An aspartate, set among a tryptophan and small polar side chains, marks the binding site on this target, a tetratrico peptide repeat group 5 domain-containing protein from Gammaproteobacteria.

Target sequence: MDDNLEVAIQLREQGQFKESRNVLHALIDAKQDIAQAHLHIAWSYDSQGFEREAVEHYELALSGELSLEDRFDALLGLASTLRSLGQYQKALTFFEQAVSEYPSAKQILPFYSMCLYNLGRHKQAITILLNLLIEETDNQAILNYQSAIKIYAQDIDKTW

Starting 64-residue minibinder: MSRKKRRRREALKRELRKMLRHMEKNSSPSSFALALFVFLVLQVLYPDPEEIVEETEEEIEAEA

The predicted pose of the binder on its target:
């Protein structure tokens, strides 16, 4: 790991957000790991609740080359921050990109479902959450109702 | 705690902080019910999401 990147990480973990960003901007000025540095700047702003600034740097990170793991975190961070800002349709675009590129990453789905709900897609949001509950729970009492839950996950308004 | 585990924990804190702040701004009963359902599902996905929520709220209060 680049020693300067590790310094920036430690500063952020200690709550020294501006100092962390100063180190990351020096990496960008040196033309080193530009996309990765922008991702860490975005995390610094995101942690402080400076959501518009975080979005800017998430987008700059995604415009460059990121590892598979870094790209995942950038897509999820961007999508969730846009949702928090009330930009639900734009957020949905990035949630769907994250799900498409990372189909096994179930941790996206609760936040994706919230975005769907914000856009009025309530049945789809409920379907996602019910399926996650069934797939991930080890609670046998819940699993005893699995067949019924699966039916309502397909159509919560189903009548018999 | 490993660097990867700290990274994951930090990421979850950021997401929970944004969820909680959005809930405060958008206080409809149906949005609140959905957030509780999402929190329930997060407990199934993560070992101790309630502990992380408490830490995040404490951090927000300390910054205010």
């Amino acid at each position: 790991m680049d020693d300067n990147l590790e310094v920036a990480i430690q500063l952020r973990e200690q709550g020294q957000f501006k100092e962390s960003r100063n180190v990351l901007h020096a990496l960008i000025d040196a033309k080193q790991d530009i996309a990765q540095a922008h991702l860490h700047i975005a995390w610094s702003y995101d942690s402080q609740g400076f959501e518009r600034e975080a979005v800017e740097h998430y987008e700059l990170a995604l415009s460059g080359e990121l590892s598979l793991e870094d790209r995942f975190d950038a897509l999820l961070g961007l999508a969730s921050t846009l949702r928090s800002l009330g930009q639900y349709q734009k957020a949905l675009t990035f949630f769907e990109q994250a799900v498409s590129e990372y189909p096994s990453a179930k941790q996206i789905l609760p936040f994706y479902s919230m975005c769907l709900y914000n856009l009025g897609r309530h049945k789809q949001a409920i379907t996602i959450l019910l399926n996650l509950l069934i797939e991930e729970t080890d609670n046998q009492a819940i699993l005893n109702y699995q067949s019924a839950i699966k039916i309502y996950a397909q159509d919560i308004d189903k009548t018999w | 705690m490993s660097r990867k585990k700290r990274r994951r924990r930090e990421a979850l804190k950021r997401e929970l902080r944004k969820m909680l702040r959005h809930m405060e701004k958008n206080s409809s009963p149906s949005s609140f019910a959905l957030a509780l359902f999402v929190f329930l599902v997060l407990q199934v996905l993560y070992p101790d999401p309630e502990e992380i929520v408490e830490e995040t709220e404490e951090e927000i209060e300390a910054e205010a």

That aspartate is the target's D46. The binder's first helix lays mostly charged side chains around it, while its second helix covers a nonpolar surface that includes target P110, F111, M114 and L129. All structures and outcomes here are computed rather than measured, so real binding may differ.

Each mutant is made from the baseline, the best design so far, and its substitutions are carried forward only if it improves on that baseline. Substitutions always name binder residues.

## Mutant 1

Q: Is the K18→H/V44→R version predicted to be a better binder than the baseline?

A: No, a far poorer one. Binder K18 forms a salt bridge with target D46 and hydrogen bonds to S80 and T81. Histidine, shorter and mostly uncharged, hydrogen bonds to D46 and T81 but loses the salt bridge. Binder R44 gives up target T137 and pairs with D138. The lost lysine charge is a plausible cause, though either substitution could contribute.

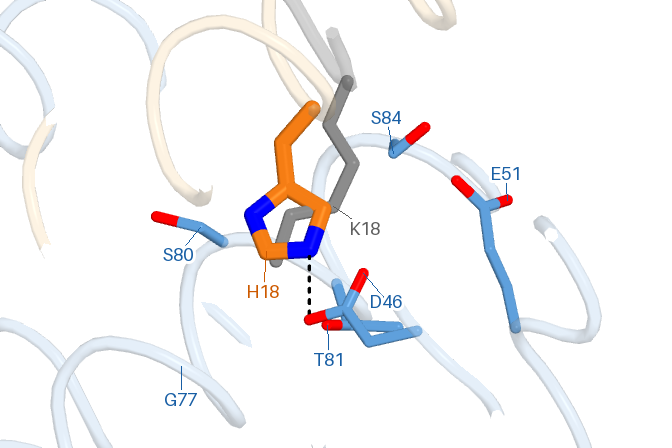
K18→H beside target D46, S80 and T81, with the old side chain grey, the new one orange and target residues blue. Here and below, any dashes link polar atoms that lie close in one sampled model; the description keeps to bonds found in a majority of the models.

## Mutant 2

Q: Tighter or looser predicted binding after V38→E/L42→T?

A: Much looser. Binder V38 and L42 together cover target P110, F111, M114 and L129. Neither replacement holds a lasting contact, the binder shifts, and its L34 leaves target M114 and Y117. This greasy surface probably cannot repay charged or polar groups for shedding their water.

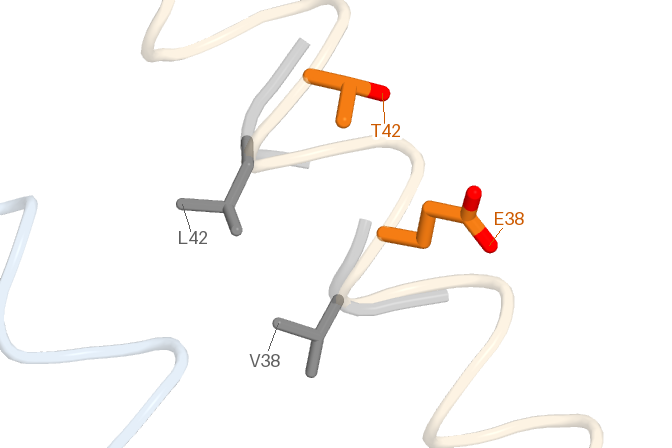
V38→E/L42→T, with the old binder superimposed on the new pose.

## Mutant 3

Q: How would you characterise the predicted effect of R6→E/E10→R/E15→Q/R21→M on binding?

A: Strongly unfavourable. In the baseline, binder R6 pairs with target E13 and binder E10 with target R12, while binder E15 hydrogen bonds to target S80 and binder R21 only grazes target G49. The mutant cannot be placed reliably, so its contacts are unknown. Reversing charges that matched the target may be to blame.

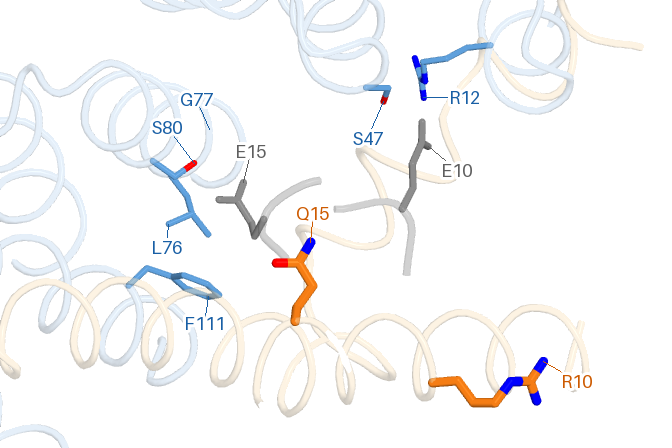
E15→Q and E10→R near target R12, S80 and F111, with the mutant overlaid on the earlier pose.

## Mutant 4

Q: Is the F37→L/V44→I version expected to bind better than the baseline?

A: No, they are about on par. Binder F37 rests against target I126, L129 and L130, whereas leucine reaches only L129. Binder I44 meets target E136 and T137 as valine does. Both positions seem to tolerate a modest change in nonpolar shape.

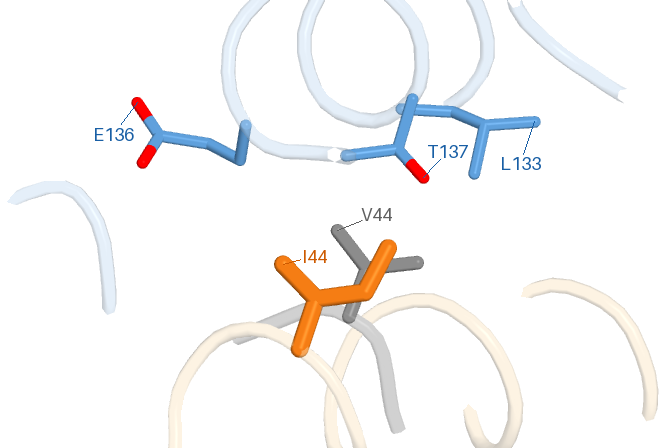
V44→I beside target L133, E136 and T137.

## Mutant 5

Q: Is modelled binding tighter or looser after R3→E/K25→E/L34→D/Y46→I?

A: Much looser. Binder L34 lies against target M114 and Y117, and aspartate trades that cover for a salt bridge with target R83. Binder E3 approaches the like charge of target E6, binder E25 loses the hydrogen bond to the target's S84 backbone, and binder I46 lets go of target Q107. The new salt bridge apparently cannot offset these combined costs.

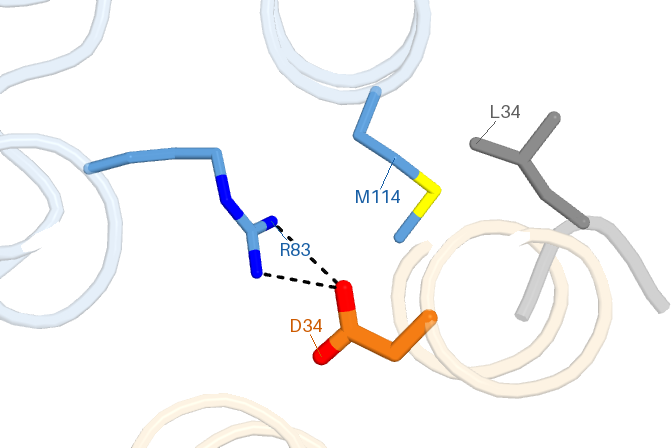
L34→D near target R83 and M114, with the old binder superimposed on the new pose.

## Mutant 6

Q: What is the expected effect of K18→R/M19→L/L34→D/L45→F on binding?

A: Unfavourable: predicted binding suffers greatly. The original side chains engage target D46, M114, Y117, P110 and E136, among others, but no dependable placement emerges for the mutant. L34→D again puts a charge where a nonpolar contact was, which makes it a suspect without isolating it.

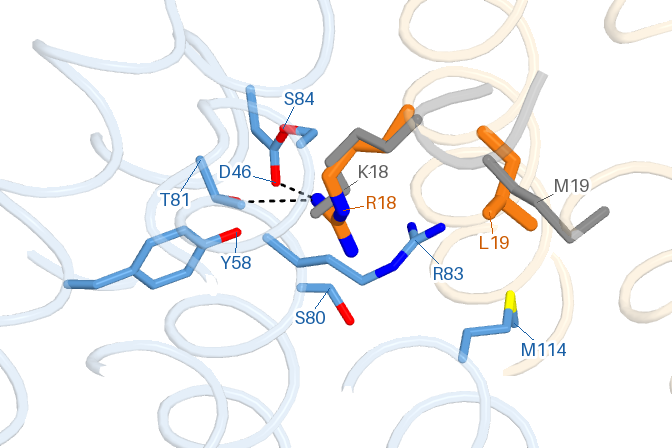
K18→R and M19→L near target D46, S80, R83 and M114.

## Mutant 7

Q: Does H22→Q/F37→L give a better predicted binder than the baseline?

A: No, the two are roughly level. Binder H22 hydrogen bonds to target R83 and Y88, and glutamine keeps only the bond to R83. Binder L37 still touches target L129 and L130, though not I126. Neither ring appears essential.

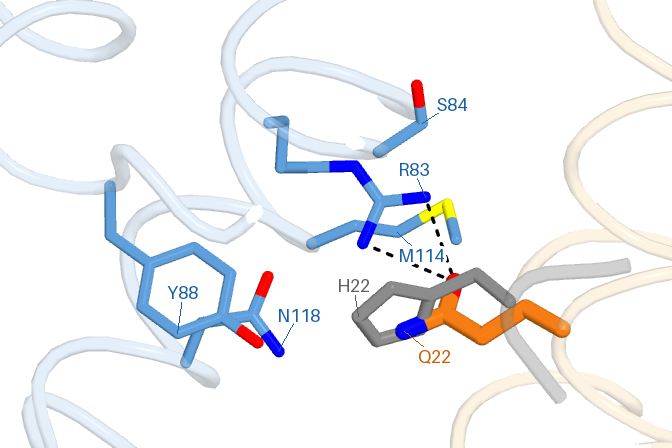
H22→Q beside target R83, S84 and Y88.

## Mutant 8

Q: Tighter or looser computed binding after K18→R/E63→D?

A: Looser. Arginine at binder position 18 retains the salt bridge with target D46 but loses lysine's hydrogen bonds to target S80 and T81. Binder position 63 has no stable contact before or after, so position 18 is the likelier cause. Lysine's compact ammonium tip seems to fit this polar pocket better than a broad, flat guanidinium group.

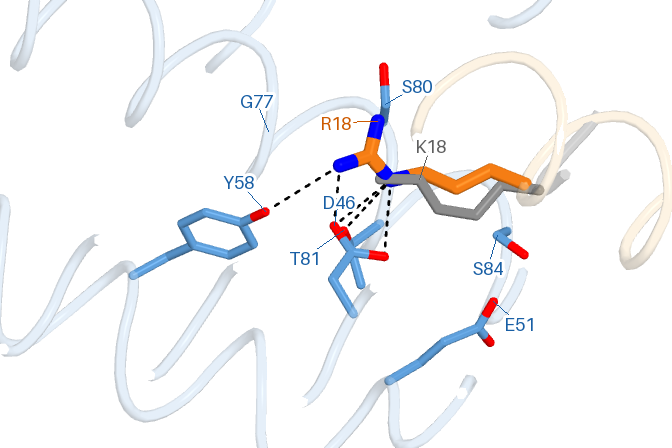
K18→R among target D46, S80, T81 and S84.

## Mutant 9

Q: How would you characterise the modelled effect of M19→S/L34→A on binding?

A: Very unfavourable. Binder M19 and L34 both lean on target M114, and L34 also meets target Y117. Serine only brushes target R83 and M114, and alanine makes no lasting contact. With no charge added, the loss probably comes from removing nonpolar bulk around M114.

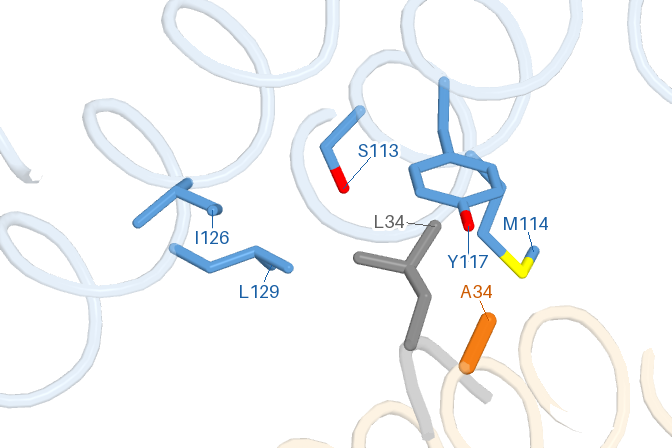
L34→A facing target M114, Y117 and L129.

## Mutant 10

Q: Is the H22→Q/S30→G/S31→F/L45→M version predicted to be a better binder than the baseline?

A: Yes, and it becomes the baseline. Binder S31 hardly reaches target Y117, but phenylalanine lies against both M114 and Y117, and its backbone hydrogen bonds to Y117. Binder G30 loses serine's bond to that tyrosine. Binder M45 keeps target E136 and exchanges P110 for K106 and L132, while binder Q22 keeps a bond to target R83. The added aromatic cover is an appealing explanation, but it is not tested alone.

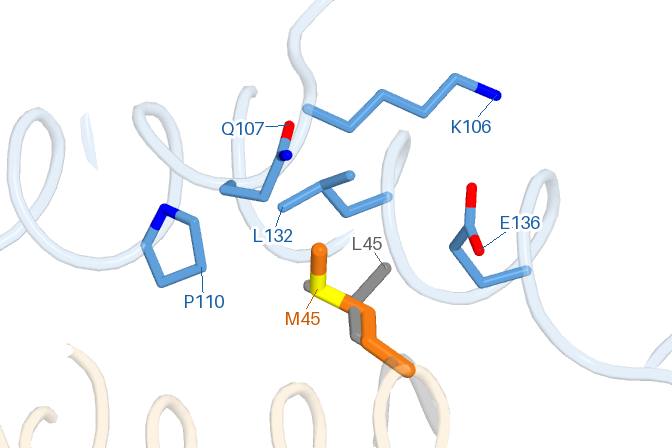
L45→M among target K106, P110, L132 and E136.

## Mutant 11

Q: Should we expect tighter or looser binding after E10→R/G30→S?

A: Looser, in the prediction. Binder position 10 switches its salt bridge from target R12 to E13, and binder R6 loses its own pairing with E13. Binder S30 regains a hydrogen bond to target Y117. Arginine may compete with its neighbour for one partner, although a cost from replacing glycine cannot be excluded.

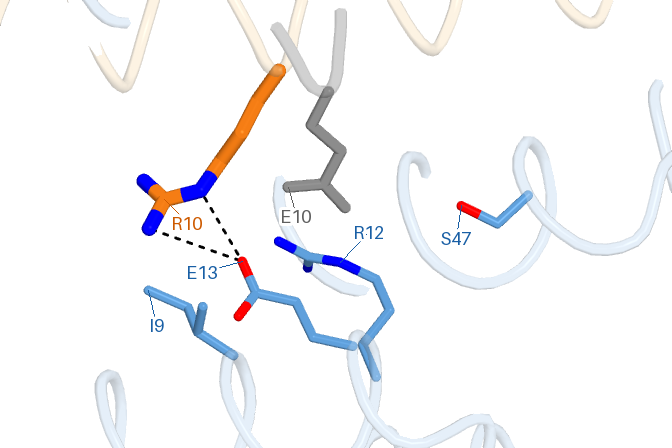
E10→R near target R12 and E13.

## Mutant 12

Q: What is the computed effect of E15→Q/R17→Q/F31→H/F37→V on binding?

A: Strongly unfavourable. Binder H31 stays on target Y117 but leaves M114, and binder V37 only skims target L129, where phenylalanine covers L129 and L130. Binder Q17 loses arginine's hydrogen bonds to the target backbone at D46 and S47, while binder Q15 still meets target S80 and F111. Thinner nonpolar cover and the lost backbone bonds may both matter.

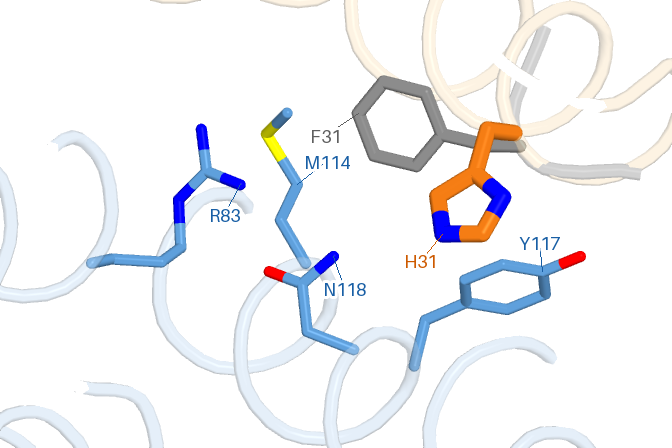
F31→H beside target M114 and Y117.

## Mutant 13

Q: Is the E10→F/K18→E version expected to bind better than the baseline?

A: No, it is a far poorer binder in the prediction. Binder F10 reaches target W43 but forfeits the salt bridge with R12. Binder E18 holds only target S84, losing D46 and T81. An acid probably suits this already acidic pocket badly, in keeping with the other replacements of K18.

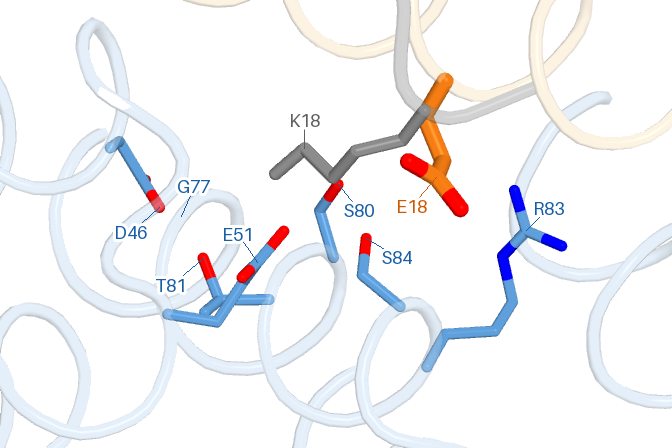
K18→E near target D46, T81 and S84.

## Mutant 14

Q: Tighter or looser predicted binding after E15→Q/M19→I?

A: Tighter, and both substitutions join the baseline. Binder Q15 keeps the hydrogen bond to target S80 and the contact with F111 while removing a negative charge near target D46. Binder I19 touches target F111 as well as M114, which methionine also reaches. Less repulsion, more nonpolar contact or both could explain the gain. E15→Q also appears in mutants 3 and 12, whose losses probably come from its companions.

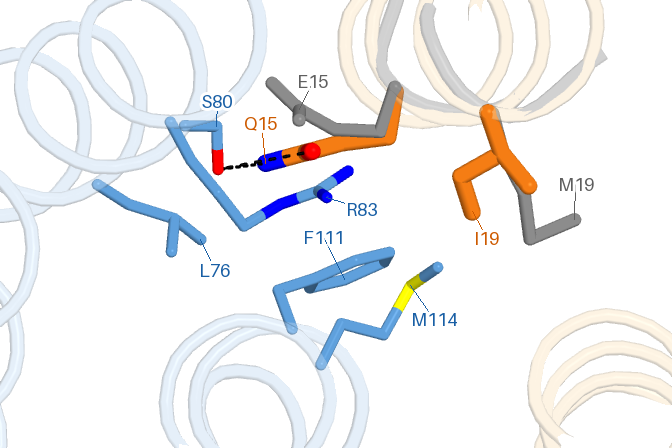
E15→Q/M19→I beside target S80, F111 and M114.

## Mutant 15

Q: How would you characterise the expected effect of S28→T/P49→F on binding?

A: Favourable: predicted binding improves, and both are carried forward. Binder position 28 lies in a loop and position 49 in the third helix, and neither holds on to the target before or after. Elsewhere, binder R8 and R14 lose salt bridges with target D73 and D46, respectively. The contacts do not explain this gain.

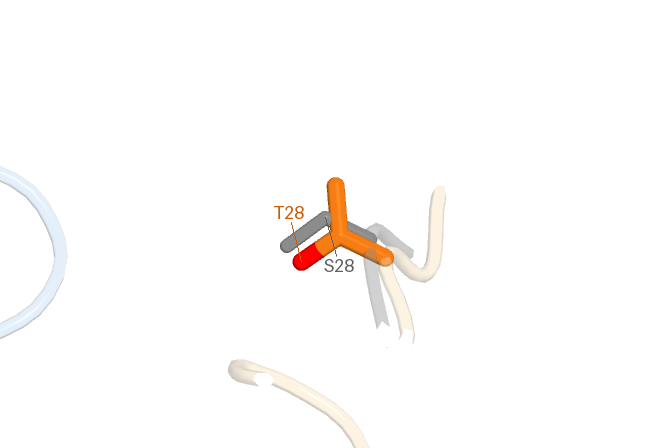
S28→T in the binder, with no target residue near enough to show.

## Mutant 16

Q: Does R7→A/L12→A/Q22→L/E63→R give a better predicted binder than the baseline?

A: No, a poorer one. Binder R7 lies along target W43 and E69 and pairs with D70 and D73, all of which alanine abandons. Binder A12 loses a faint touch on target F111, and binder L22 cannot hydrogen bond to target R83. Binder R63 newly reaches target F17 and the S47 backbone, apparently too little to compensate.

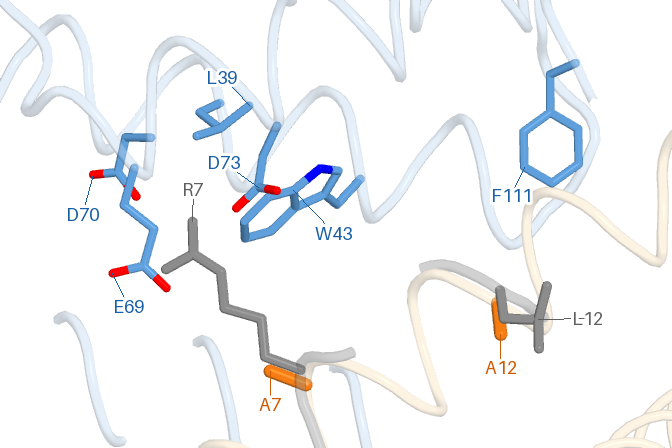
R7→A and L12→A near target W43, D70, D73 and F111.

## What the target wants

The best design is mutant 15, predicted to bind far better than the start. It carries E15→Q/M19→I/H22→Q/S28→T/S30→G/S31→F/L45→M/P49→F.

Final sequence: MSRKKRRRREALKRQLRKILRQMEKNSTPGFFALALFVFLVLQVMYPDFEEIVEETEEEIEAEA

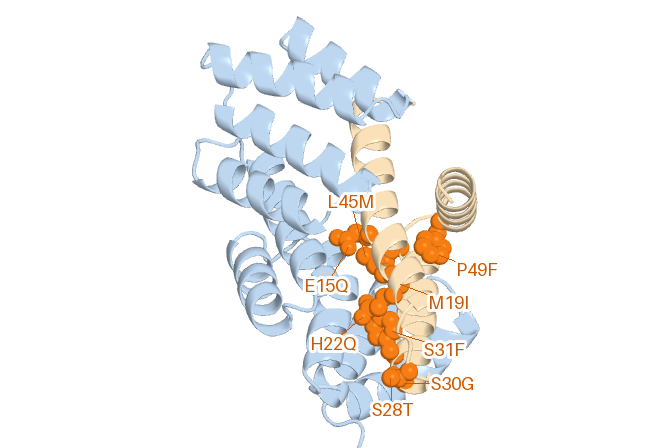
The final complex, with the target pale blue, the binder pale orange and side chains that differ from the start as orange spheres.

Every mutant combines substitutions, so preferences at single positions are inferences. On the binder's first helix, the predictions favour lysine at 18, between target D46, S80 and T81. They also favour matched charges: binder R6 with target E13, binder R7 with target D70 and D73, and binder E10 with target R12. Neutral hydrogen bonding side chains suit binder positions 15 and 22.

Over target P110, F111, M114, Y117 and L129, the predictions favour substantial nonpolar side chains, supplied by binder I19, F31, L34, V38 and L42, with V41 and M45 extending the cover to target L132. Binder position 37 accepts phenylalanine or leucine, and 44 valine or isoleucine. The changes to avoid, by these predictions, are replacing binder K18, breaking the matched charges, and putting small, polar or acidic side chains in place of that nonpolar cover.